The target is an IstB-like ATP-binding domain-containing protein from Pseudomonadota, and the sequence used here may be only one domain of it. IstB proteins are best known as ATPase partners of certain bacterial transposases. The binder is a nanobody. Every structure and outcome below came out of a structure prediction model, and none has been tested at the bench.

Target sequence: MSTPAYDAGRLALMLNELSLPTIARLWPEFAERSDKEGWQATRLIGALLEHELAERAKRRIERHRAESHLGSNQDACDLRLQH

Starting nanobody: QVQLVESGGGLVQAGGSLRLSCAASGRTFSIFVMGWFRQAQGKEREFVATIDLGGGSTYYTNSVKGRFTISRDDATNTVYLQMNSLKPEDTAIYYCAAGTPLGPSLPPRPEGYNYWGQGTQVTVSS

Modelled complex:
Amino acid sequence: MSTPAYDAGRLALMLNELSLPTIARLWPEFAERSDKEGWQATRLIGALLEHELAERAKRRIERHRAESHLGSNQDACDLRLQH
Amino acid sequence: QVQLVESGGGLVQAGGSLRLSCAASGRTFSIFVMGWFRQAQGKEREFVATIDLGGGSTYYTNSVKGRFTISRDDATNTVYLQMNSLKPEDTAIYYCAAGTPLGPSLPPRPEGYNYWGQGTQVTVSS
């Protein structure tokens, strides 16, 4: 017999508590695709995590660029490793 | 970490065809929206084509619709852009990009893509 599913509202609360906004946005669509296409659970979890990590990296780069005049105006001449 | 490498660019006469390839290393492309963008000399990077996860929905900028076809092969982590009936205005550096699904309502924009290739030059002579 199936166990009760987690309430979507509770999942949203927990995801926000853990600071996982990308997963919070994507999981309904990815869960639906997983159900329709028969994804293994590791593929679903991995896909959500990959996107969360990718979005975090993008936000970090965008924040750094906003804090640096060089990232927006002189990138060809002043390119450098940021870390 | 995803790295994208484009290939297949070159010099071609107007009316000709090229097929661009974008190979991924390091990760699985099947969970990403894939797209092609291009940047002509002195212009901003512009959207060309996008293909959803699993090869479902495709979308094209108007100037290439009917001439270009985007496709993906998730088994080999490769995205293709078949370019037919090429015109001099198609001359640009073409970039492959991988991004997070943003839902069906948003136009494809560079800000929606997380990973980018280094680009391949396509030059169409008259």

Both chains are numbered sequentially from their first residue, so the nanobody numbers do not follow an antibody scheme.

The site is mostly helical. It has a greasy patch at target Leu26 and Phe30, small residues at Ala47 and Ala54, and many charged or polar ones: Glu29, Arg33, Arg43, Glu50, His51, Glu55 and Lys58. Trp39, Arg80, Gln82 and His83 lie in loops. In the starting model, CDR1 sat near Arg43, Glu50 and His51. CDR2 offered Asp52 to Arg33 and Leu53 to Phe30, while CDR3 spanned the stretch from Leu26 to Lys58.

## Mutant 1: Ser30 to Phe, Pro101 to Val

In CDR1, Ser30 hydrogen-bonded to target Arg43. In CDR3, Pro101 rested against target Leu26 and Phe30. Both were replaced together.

The pair was a poorer predicted binder, and the working design stayed as it was. The model gave no reliable placement, so there are no new contacts to read. Losing proline's rigidity may have contributed, but the two substitutions cannot be separated.

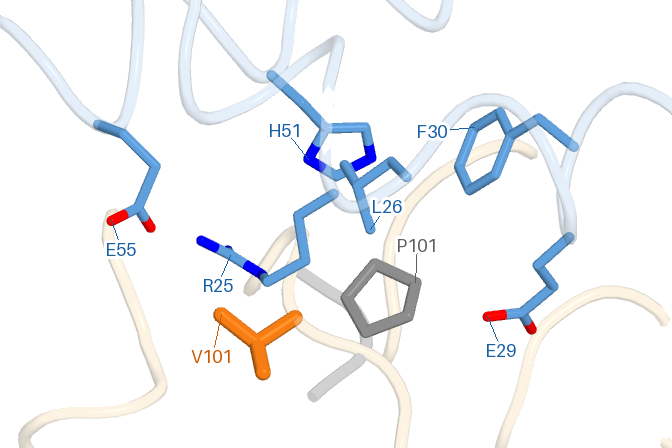
Pro101 to Val, old side chain in gray and new one in orange, laid onto the earlier pose beside target residues in blue, including Leu26, Phe30 and His51. The close-ups each come from a single predicted structure, whose polar contacts are dashed; some don't hold up in repeat predictions, and the text doesn't count them.

## Mutant 2: Tyr113 to Phe, Tyr115 to Gly

Both residues sit late in CDR3. Tyr113 made only slight contact with target Lys58, while Tyr115 lay against target Ala54.

The predicted effect was negative, and the working design was kept. No dependable pose emerged. Glycine has no side chain to cover Ala54, which is a plausible cost, though the change at 113 may also have mattered.

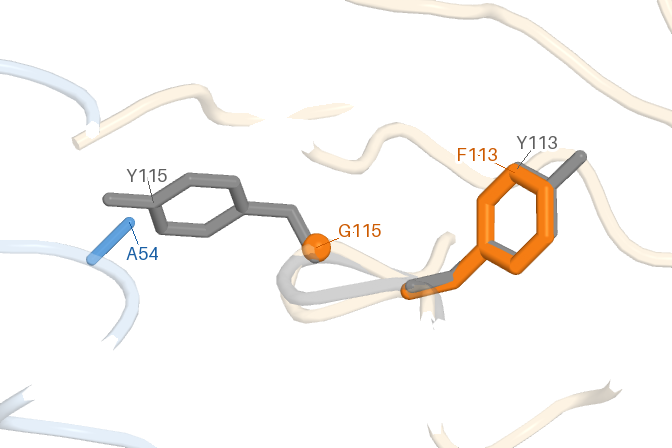
Tyr113 to Phe and Tyr115 to Gly, laid onto the earlier pose near target Ala54.

## Mutant 3: Ile31 to Asn, Phe32 to Trp

These neighbors sit in CDR1. Ile31 packed against target Ala47 and Glu50, and its backbone hydrogen-bonded to His51. Phe32 stacked on target His51.

Predicted affinity increased by a large margin, and this mutant became the working design. Asn31 gained a hydrogen bond to target Arg43 and kept its Ala47 contact and backbone bond. Trp32 hydrogen-bonded to Glu50 and covered both His51 and Ala54. Elsewhere, Leu53 reached target Trp39, while Arg27 lost its packing on Glu50 and Ser30 its bond to Arg43. A likely reason is that a polar side chain and a larger aromatic suited this mixed surface, though the pair was only tested together.

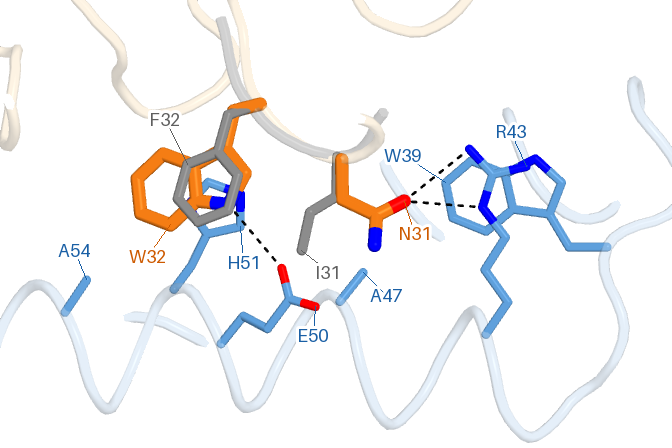
Ile31 to Asn and Phe32 to Trp, with target Trp39, Arg43, Ala47, Glu50, His51 and Ala54.

## Mutant 4: Ser30 to Thr, Tyr115 to Glu

Ser30 now only grazed target Arg43, and Tyr115 still packed on target Ala54.

The combination was predicted to be strongly deleterious, so the working design did not change. The model could not place this complex with any confidence. Trading an aromatic ring for an acid at 115 is the more drastic change, but this mutant alone cannot assign the blame.

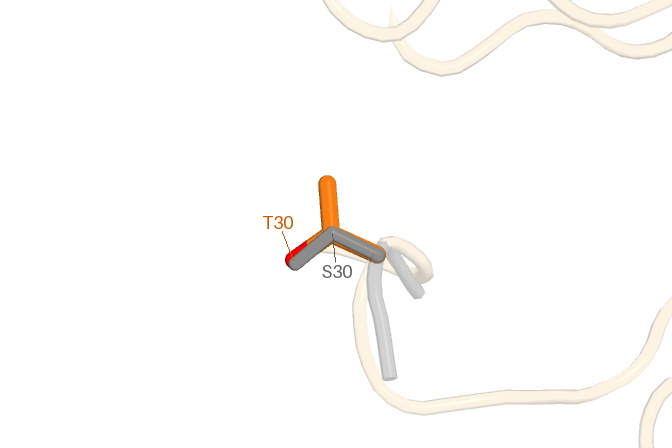
Ser30 to Thr, laid onto the earlier pose, with no target residue close enough to be drawn.

## Mutant 5: Pro101 to Arg, Glu111 to Leu

Both positions are in CDR3. Pro101 covered target Leu26 and Phe30, and Glu111 hydrogen-bonded to target Lys58 through its backbone.

This was a far poorer predicted binder, and the working design held. Its pose was too uncertain to interpret. A long, charged arginine is a poor match for a greasy patch, which may explain part of the loss.

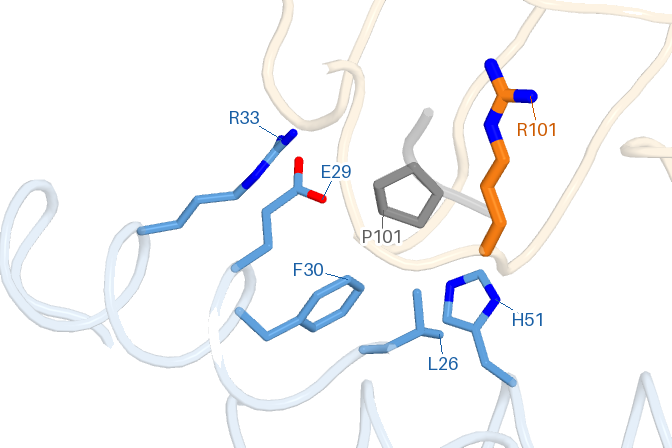
Pro101 to Arg, laid onto the earlier pose near target Leu26, Glu29, Phe30, Arg33 and His51.

## Mutant 6: Asn31 to Asp, Pro101 to Leu

Asn31 in CDR1 bonded to target Arg43, packed on Ala47 and held His51 through its backbone. Pro101 in CDR3 still sat on target Leu26 and Phe30.

Predicted affinity decreased sharply, and the working design was retained. Again, no trustworthy arrangement was found. An acid near Arg43 might look attractive, but target Glu50 is also close, so repulsion is possible. The leucine at 101 could equally have been the problem.

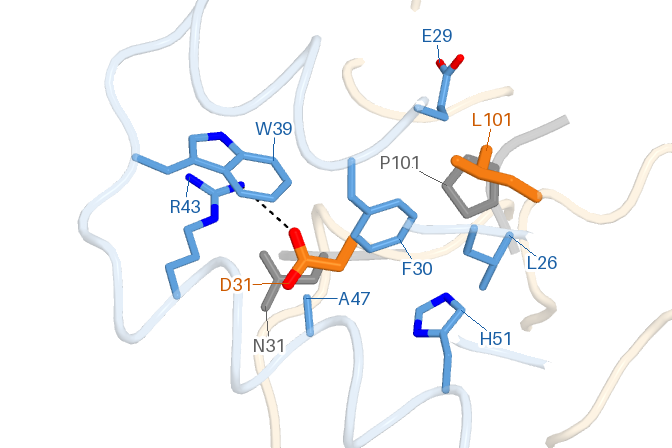
Asn31 to Asp and Pro101 to Leu, near target Leu26, Glu29, Phe30, Trp39, Arg43, Ala47 and His51.

## Mutant 7: Tyr115 to Glu

This was a single substitution in CDR3, where Tyr115 packed on target Ala54.

The predicted effect was strongly negative, and the working design stood. Glu115 held no lasting contact with the target, and the whole pose shifted. With nothing else changed, the loss belongs to this position. The likely reason is that a charged side chain could not replace the tyrosine's aromatic surface over Ala54.

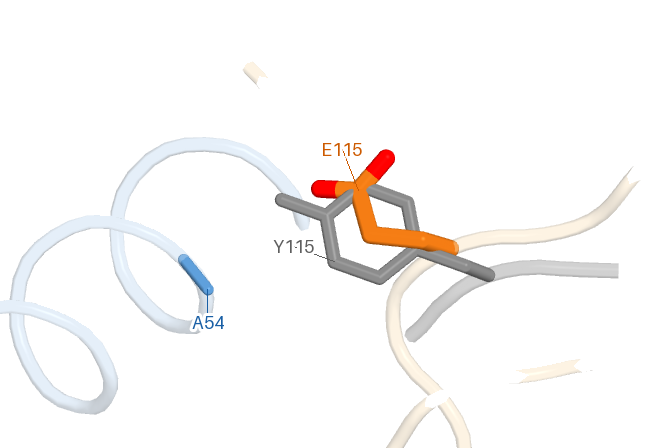
Tyr115 to Glu, near target Ala54.

## Mutant 8: Ser30 to Gly, Gly103 to Ala

Ser30 in CDR1 brushed target Arg43. Gly103 in CDR3 had no lasting target contact.

The pair was predicted to be highly deleterious, leaving the working design in place. Neither old residue did much at the interface, and the model settled on no clear pose, so the contacts do not explain the size of the drop. A change in loop flexibility is one possibility.

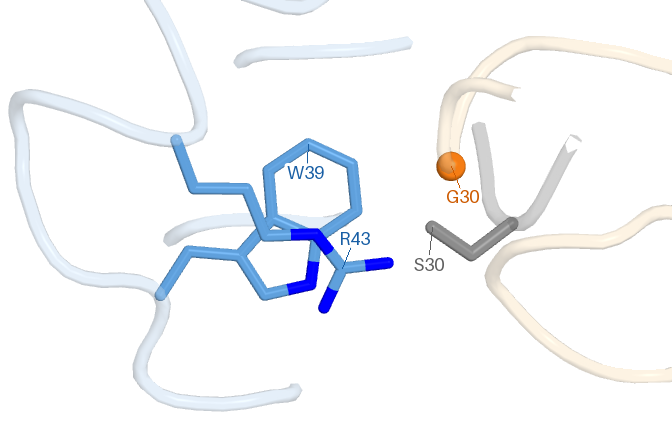
Ser30 to Gly, laid onto the earlier pose near target Trp39 and Arg43.

## Mutant 9: Arg27 to Phe, Thr100 to Ala

Arg27, in CDR1, made slight contact with target Glu50. Thr100, in CDR3, packed on target Leu26 and His51.

This was a better predicted binder and became the working design. Phe27 touched Glu50 no more than arginine had, and Ala100 kept both of the threonine's packing contacts. The visible gain was next door, where the backbone of Thr28 hydrogen-bonded to Glu50. Phe27 may have helped to position that stretch, but the two substitutions were not separated.

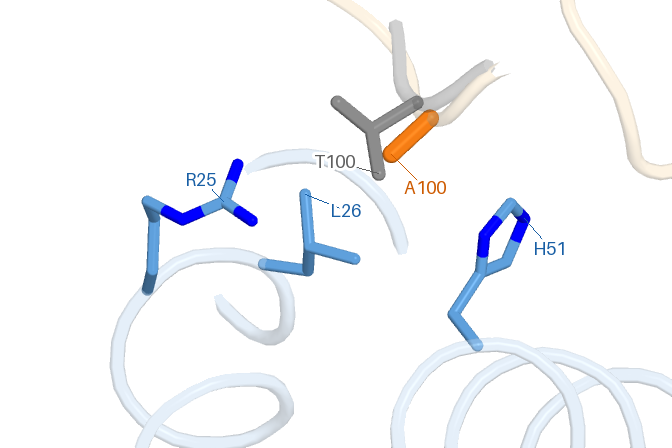
Thr100 to Ala, with the old binder laid onto the new pose, near target Arg25, Leu26 and His51.

## Mutant 10: Trp32 to Ser, Leu53 to His

Trp32 in CDR1 hydrogen-bonded to target Glu50 and packed on Glu50, His51 and Ala54. Leu53 in CDR2 packed on target Phe30 and Trp39.

Predicted affinity fell heavily, and the working design was unchanged. No pose could be relied on. Serine is far too small to cover what tryptophan covered, and histidine is less greasy than leucine, so either change could have hurt.

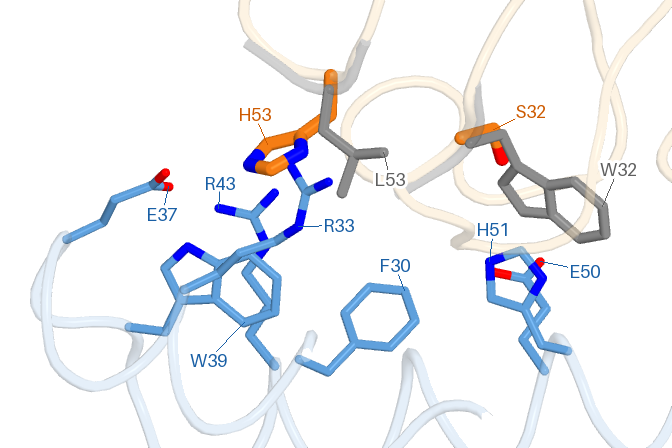
Trp32 to Ser and Leu53 to His, laid onto the earlier pose near target Phe30, Arg33, Glu37, Trp39, Arg43, Glu50 and His51.

## Mutant 11: Asn114 to His, Tyr115 to His

In CDR3, Asn114 packed on target Ala54 and hydrogen-bonded to Glu55, while Tyr115 lightly touched Ala54.

The double substitution was a poorer predicted binder, and the working design remained. His114 actually gained contact, packing on Ala54, Glu55 and Lys58 and keeping a bond to Glu55. But the pose shifted, Leu53 lost target Phe30, and Ala100 lost His51. The local gain apparently did not pay for those losses.

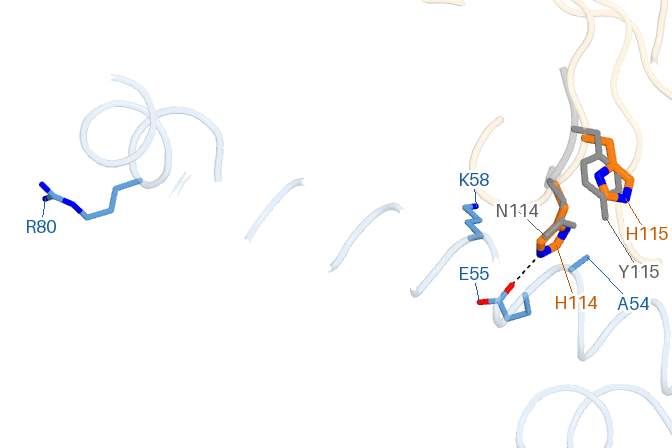
Asn114 to His and Tyr115 to His, near target Ala54, Glu55, Lys58 and Arg80.

## Mutant 12: Leu102 to Glu

Leu102 sits in the middle of CDR3 and had no lasting contact with the target.

Even so, the substitution was predicted to be severely deleterious, and the working design was kept. The pose could not be trusted, and the earlier contacts offer no explanation. Putting a charge where a greasy side chain had been may have disturbed the loop itself.

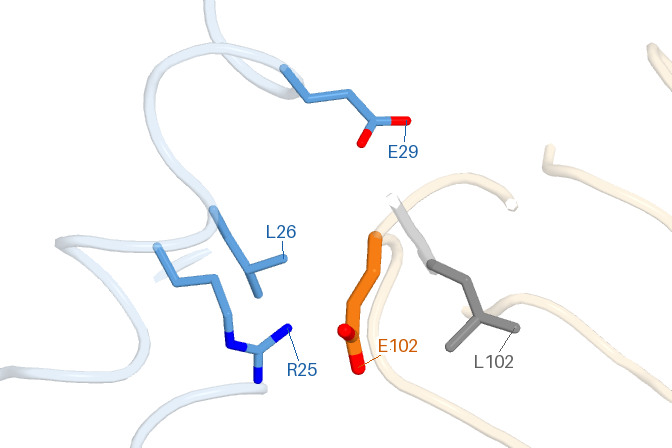
Leu102 to Glu, laid onto the earlier pose near target Arg25, Leu26 and Glu29.

## Mutant 13: Phe27 to Ile, Leu53 to Val

Phe27 in CDR1 lightly touched target Glu50. Leu53 in CDR2 packed on target Phe30 and Trp39.

The predicted effect was strongly negative, so the working design stayed. Ile27 made the same light contact as before, but Val53 lost both aromatic partners and only grazed target Arg33. Ser30 also lost a backbone bond to Arg43. Valine's shorter side chain is a likely factor, though not an isolated one.

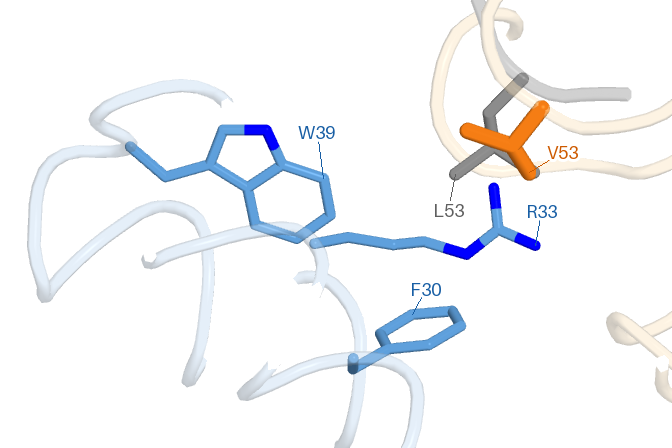
Leu53 to Val, near target Phe30, Arg33 and Trp39.

## Mutant 14: Phe27 to Arg, Asp52 to Tyr

Phe27 still made its slight contact with target Glu50. Asp52, in CDR2, formed a salt bridge with target Arg33.

This mutant was a far poorer predicted binder and did not displace the working design. The model found no convincing pose. Tyrosine carries no negative charge to pair with Arg33, which probably contributed, but the return of arginine at 27 clouds the reading.

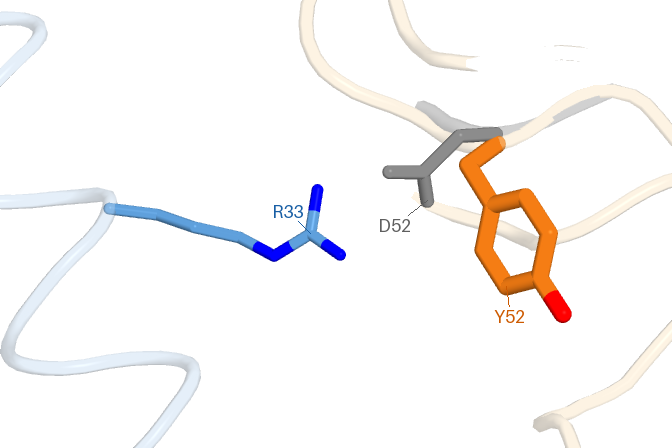
Asp52 to Tyr, laid onto the earlier pose near target Arg33.

## Mutant 15: Ala100 to Ser, Glu111 to Thr

Both are CDR3 positions. Ala100 packed on target Leu26 and His51, and Glu111 bonded to target Lys58 through its backbone.

The pair was predicted to be neutral, and the working design was retained. Ser100 kept the same packing, and Thr111 the same backbone bond. Serine is nearly as small as alanine, and a backbone bond need not depend on the side chain, which fits the flat result.

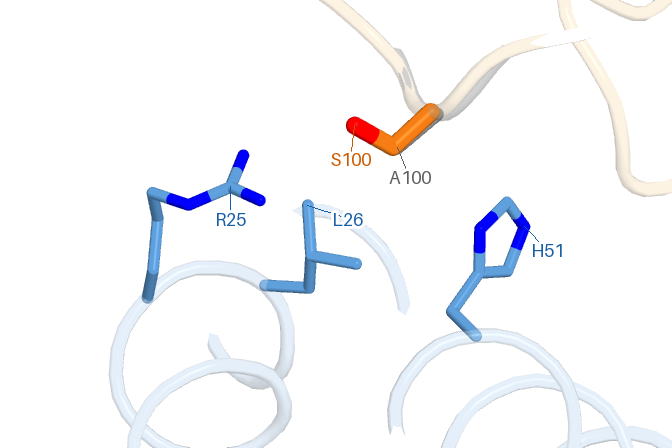
Ala100 to Ser, near target Arg25, Leu26 and His51.

## Mutant 16: Ser30 to Asn, Tyr115 to Asp

The backbone of Ser30 hydrogen-bonded to target Arg43, and Tyr115 lightly touched target Ala54.

Predicted affinity dropped a long way, and the working design did not move. The binder adopted a different pose. Asn30 only skimmed target Arg25, and Asp115 formed a salt bridge with Arg33 but sat near the like-charged Glu37. One new ion pair evidently did not make up for the lost arrangement.

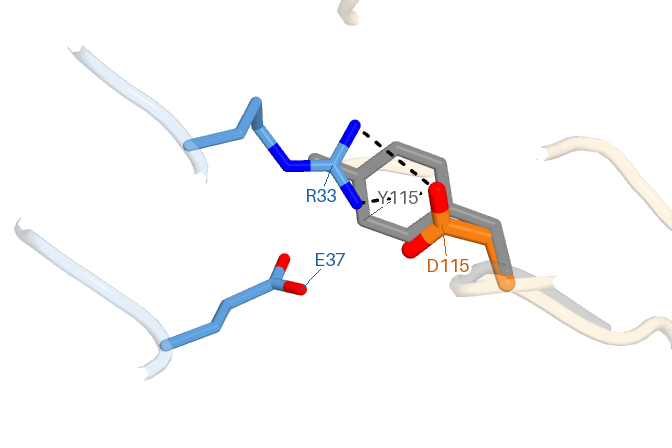
Tyr115 to Asp, with the old binder laid onto the new pose, near target Arg33 and Glu37.

## Mutant 17: Phe27 to Leu

This single CDR1 substitution replaced a phenylalanine that only grazed target Glu50.

It made no real difference to predicted affinity, and the working design was kept. Leu27 made the same slight contact. An aromatic ring therefore seems unnecessary here, as another greasy side chain served about as well.

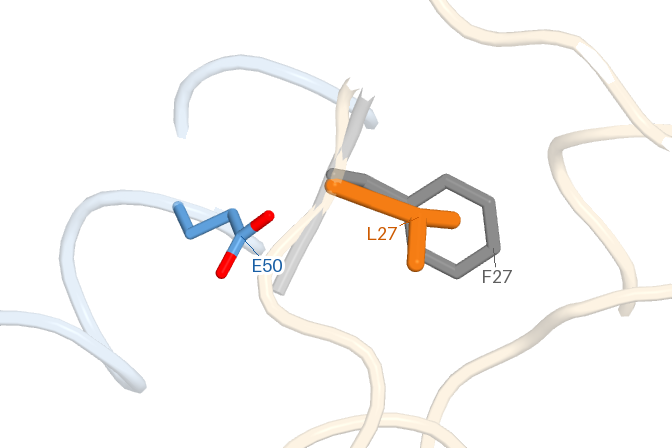
Phe27 to Leu, near target Glu50.

## Mutant 18: Ser30 to Ile

Ser30, in CDR1, reached target Arg43 through a backbone hydrogen bond.

Alone, this substitution was predicted to be beneficial, and the mutant became the working design. Ile30 kept the backbone bond and added packing against Arg43, while Leu53 lost its contact with target Phe30. The larger side chain probably helped by covering part of the arginine.

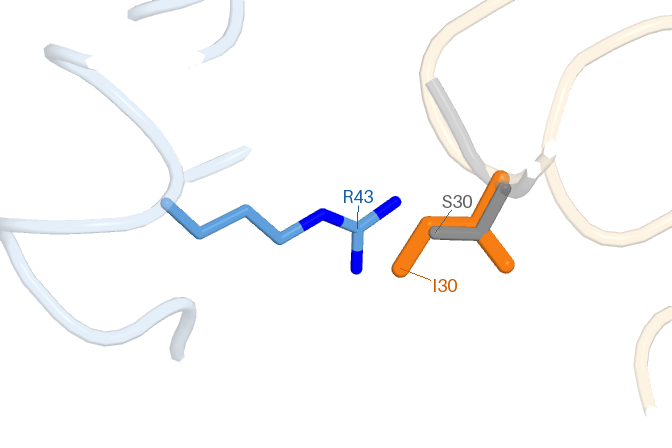
Ser30 to Ile, near target Arg43.

## Mutant 19: Trp32 to His, Asp52 to Glu

Trp32 bonded to target Glu50 and packed on Glu50, His51 and Ala54. Asp52 held its salt bridge with target Arg33.

The combination was a much poorer predicted binder, and the working design stood. No firm pose resulted. Histidine is smaller than tryptophan, and glutamate keeps the charge but is longer than aspartate. Either mismatch could have mattered.

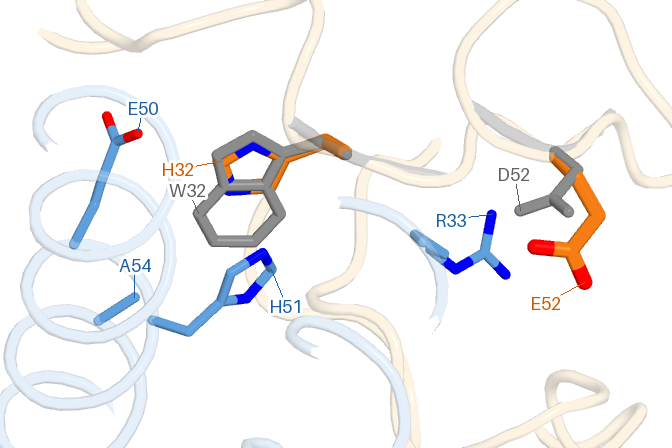
Trp32 to His and Asp52 to Glu, laid onto the earlier pose near target Arg33, Glu50, His51 and Ala54.

## The final design

The overall best was the Ser30 to Ile mutant, which also carried Phe27, Asn31, Trp32 and Ala100. It was a far better predicted binder than the starting nanobody, with a confidently modelled interface.

Final sequence: QVQLVESGGGLVQAGGSLRLSCAASGFTFINWVMGWFRQAQGKEREFVATIDLGGGSTYYTNSVKGRFTISRDDATNTVYLQMNSLKPEDTAIYYCAAGAPLGPSLPPRPEGYNYWGQGTQVTVSS

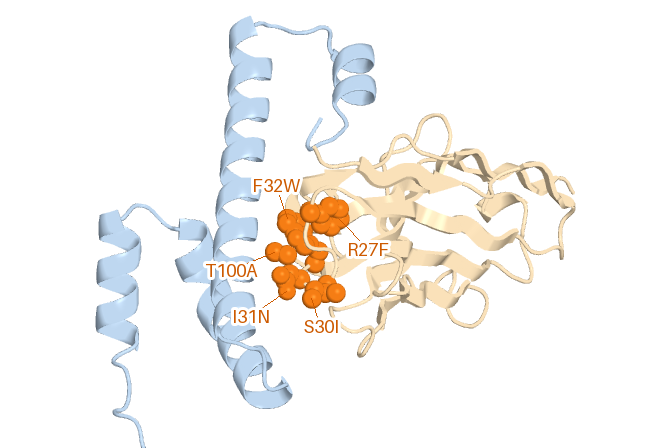
The whole final complex, with the target in pale blue, the binder in pale orange, and side chains that differ from the start as orange spheres.

## What this target wants from a binder

The predictions favored a CDR1 that mixes greasy and polar contacts. Position 32 favored a large aromatic: tryptophan covered target Glu50, His51 and Ala54, and the mutants with serine or histidine there fell sharply, though each carried a second change. Asparagine at 31 suited Arg43 and Ala47, while aspartate failed alongside another substitution. Isoleucine at 30 helped on its own by packing on Arg43. At 27, phenylalanine and leucine were interchangeable.

In CDR2, the predictions favored keeping Asp52 opposite target Arg33 and Leu53 against Trp39. No replacement at either position did well, but none was tested alone.

In CDR3, the clearest warning was against glutamate at 115, and no other replacement for that tyrosine succeeded in combination. Glutamate at 102 was also costly, for reasons the contacts do not show. Pro101, beside the greasy patch, was best left alone, since valine, arginine and leucine all came with losses, always in pairs. Position 100 accepted small residues, and 111 tolerated threonine, consistent with its backbone contact to Lys58. Asn114, which bonds to Glu55, was also best kept, though histidine there was tried only alongside a change at 115.

Overall, the predictions favor aromatic and greasy cover over the helices, an acid facing Arg33, and no new acids at 102 or 115.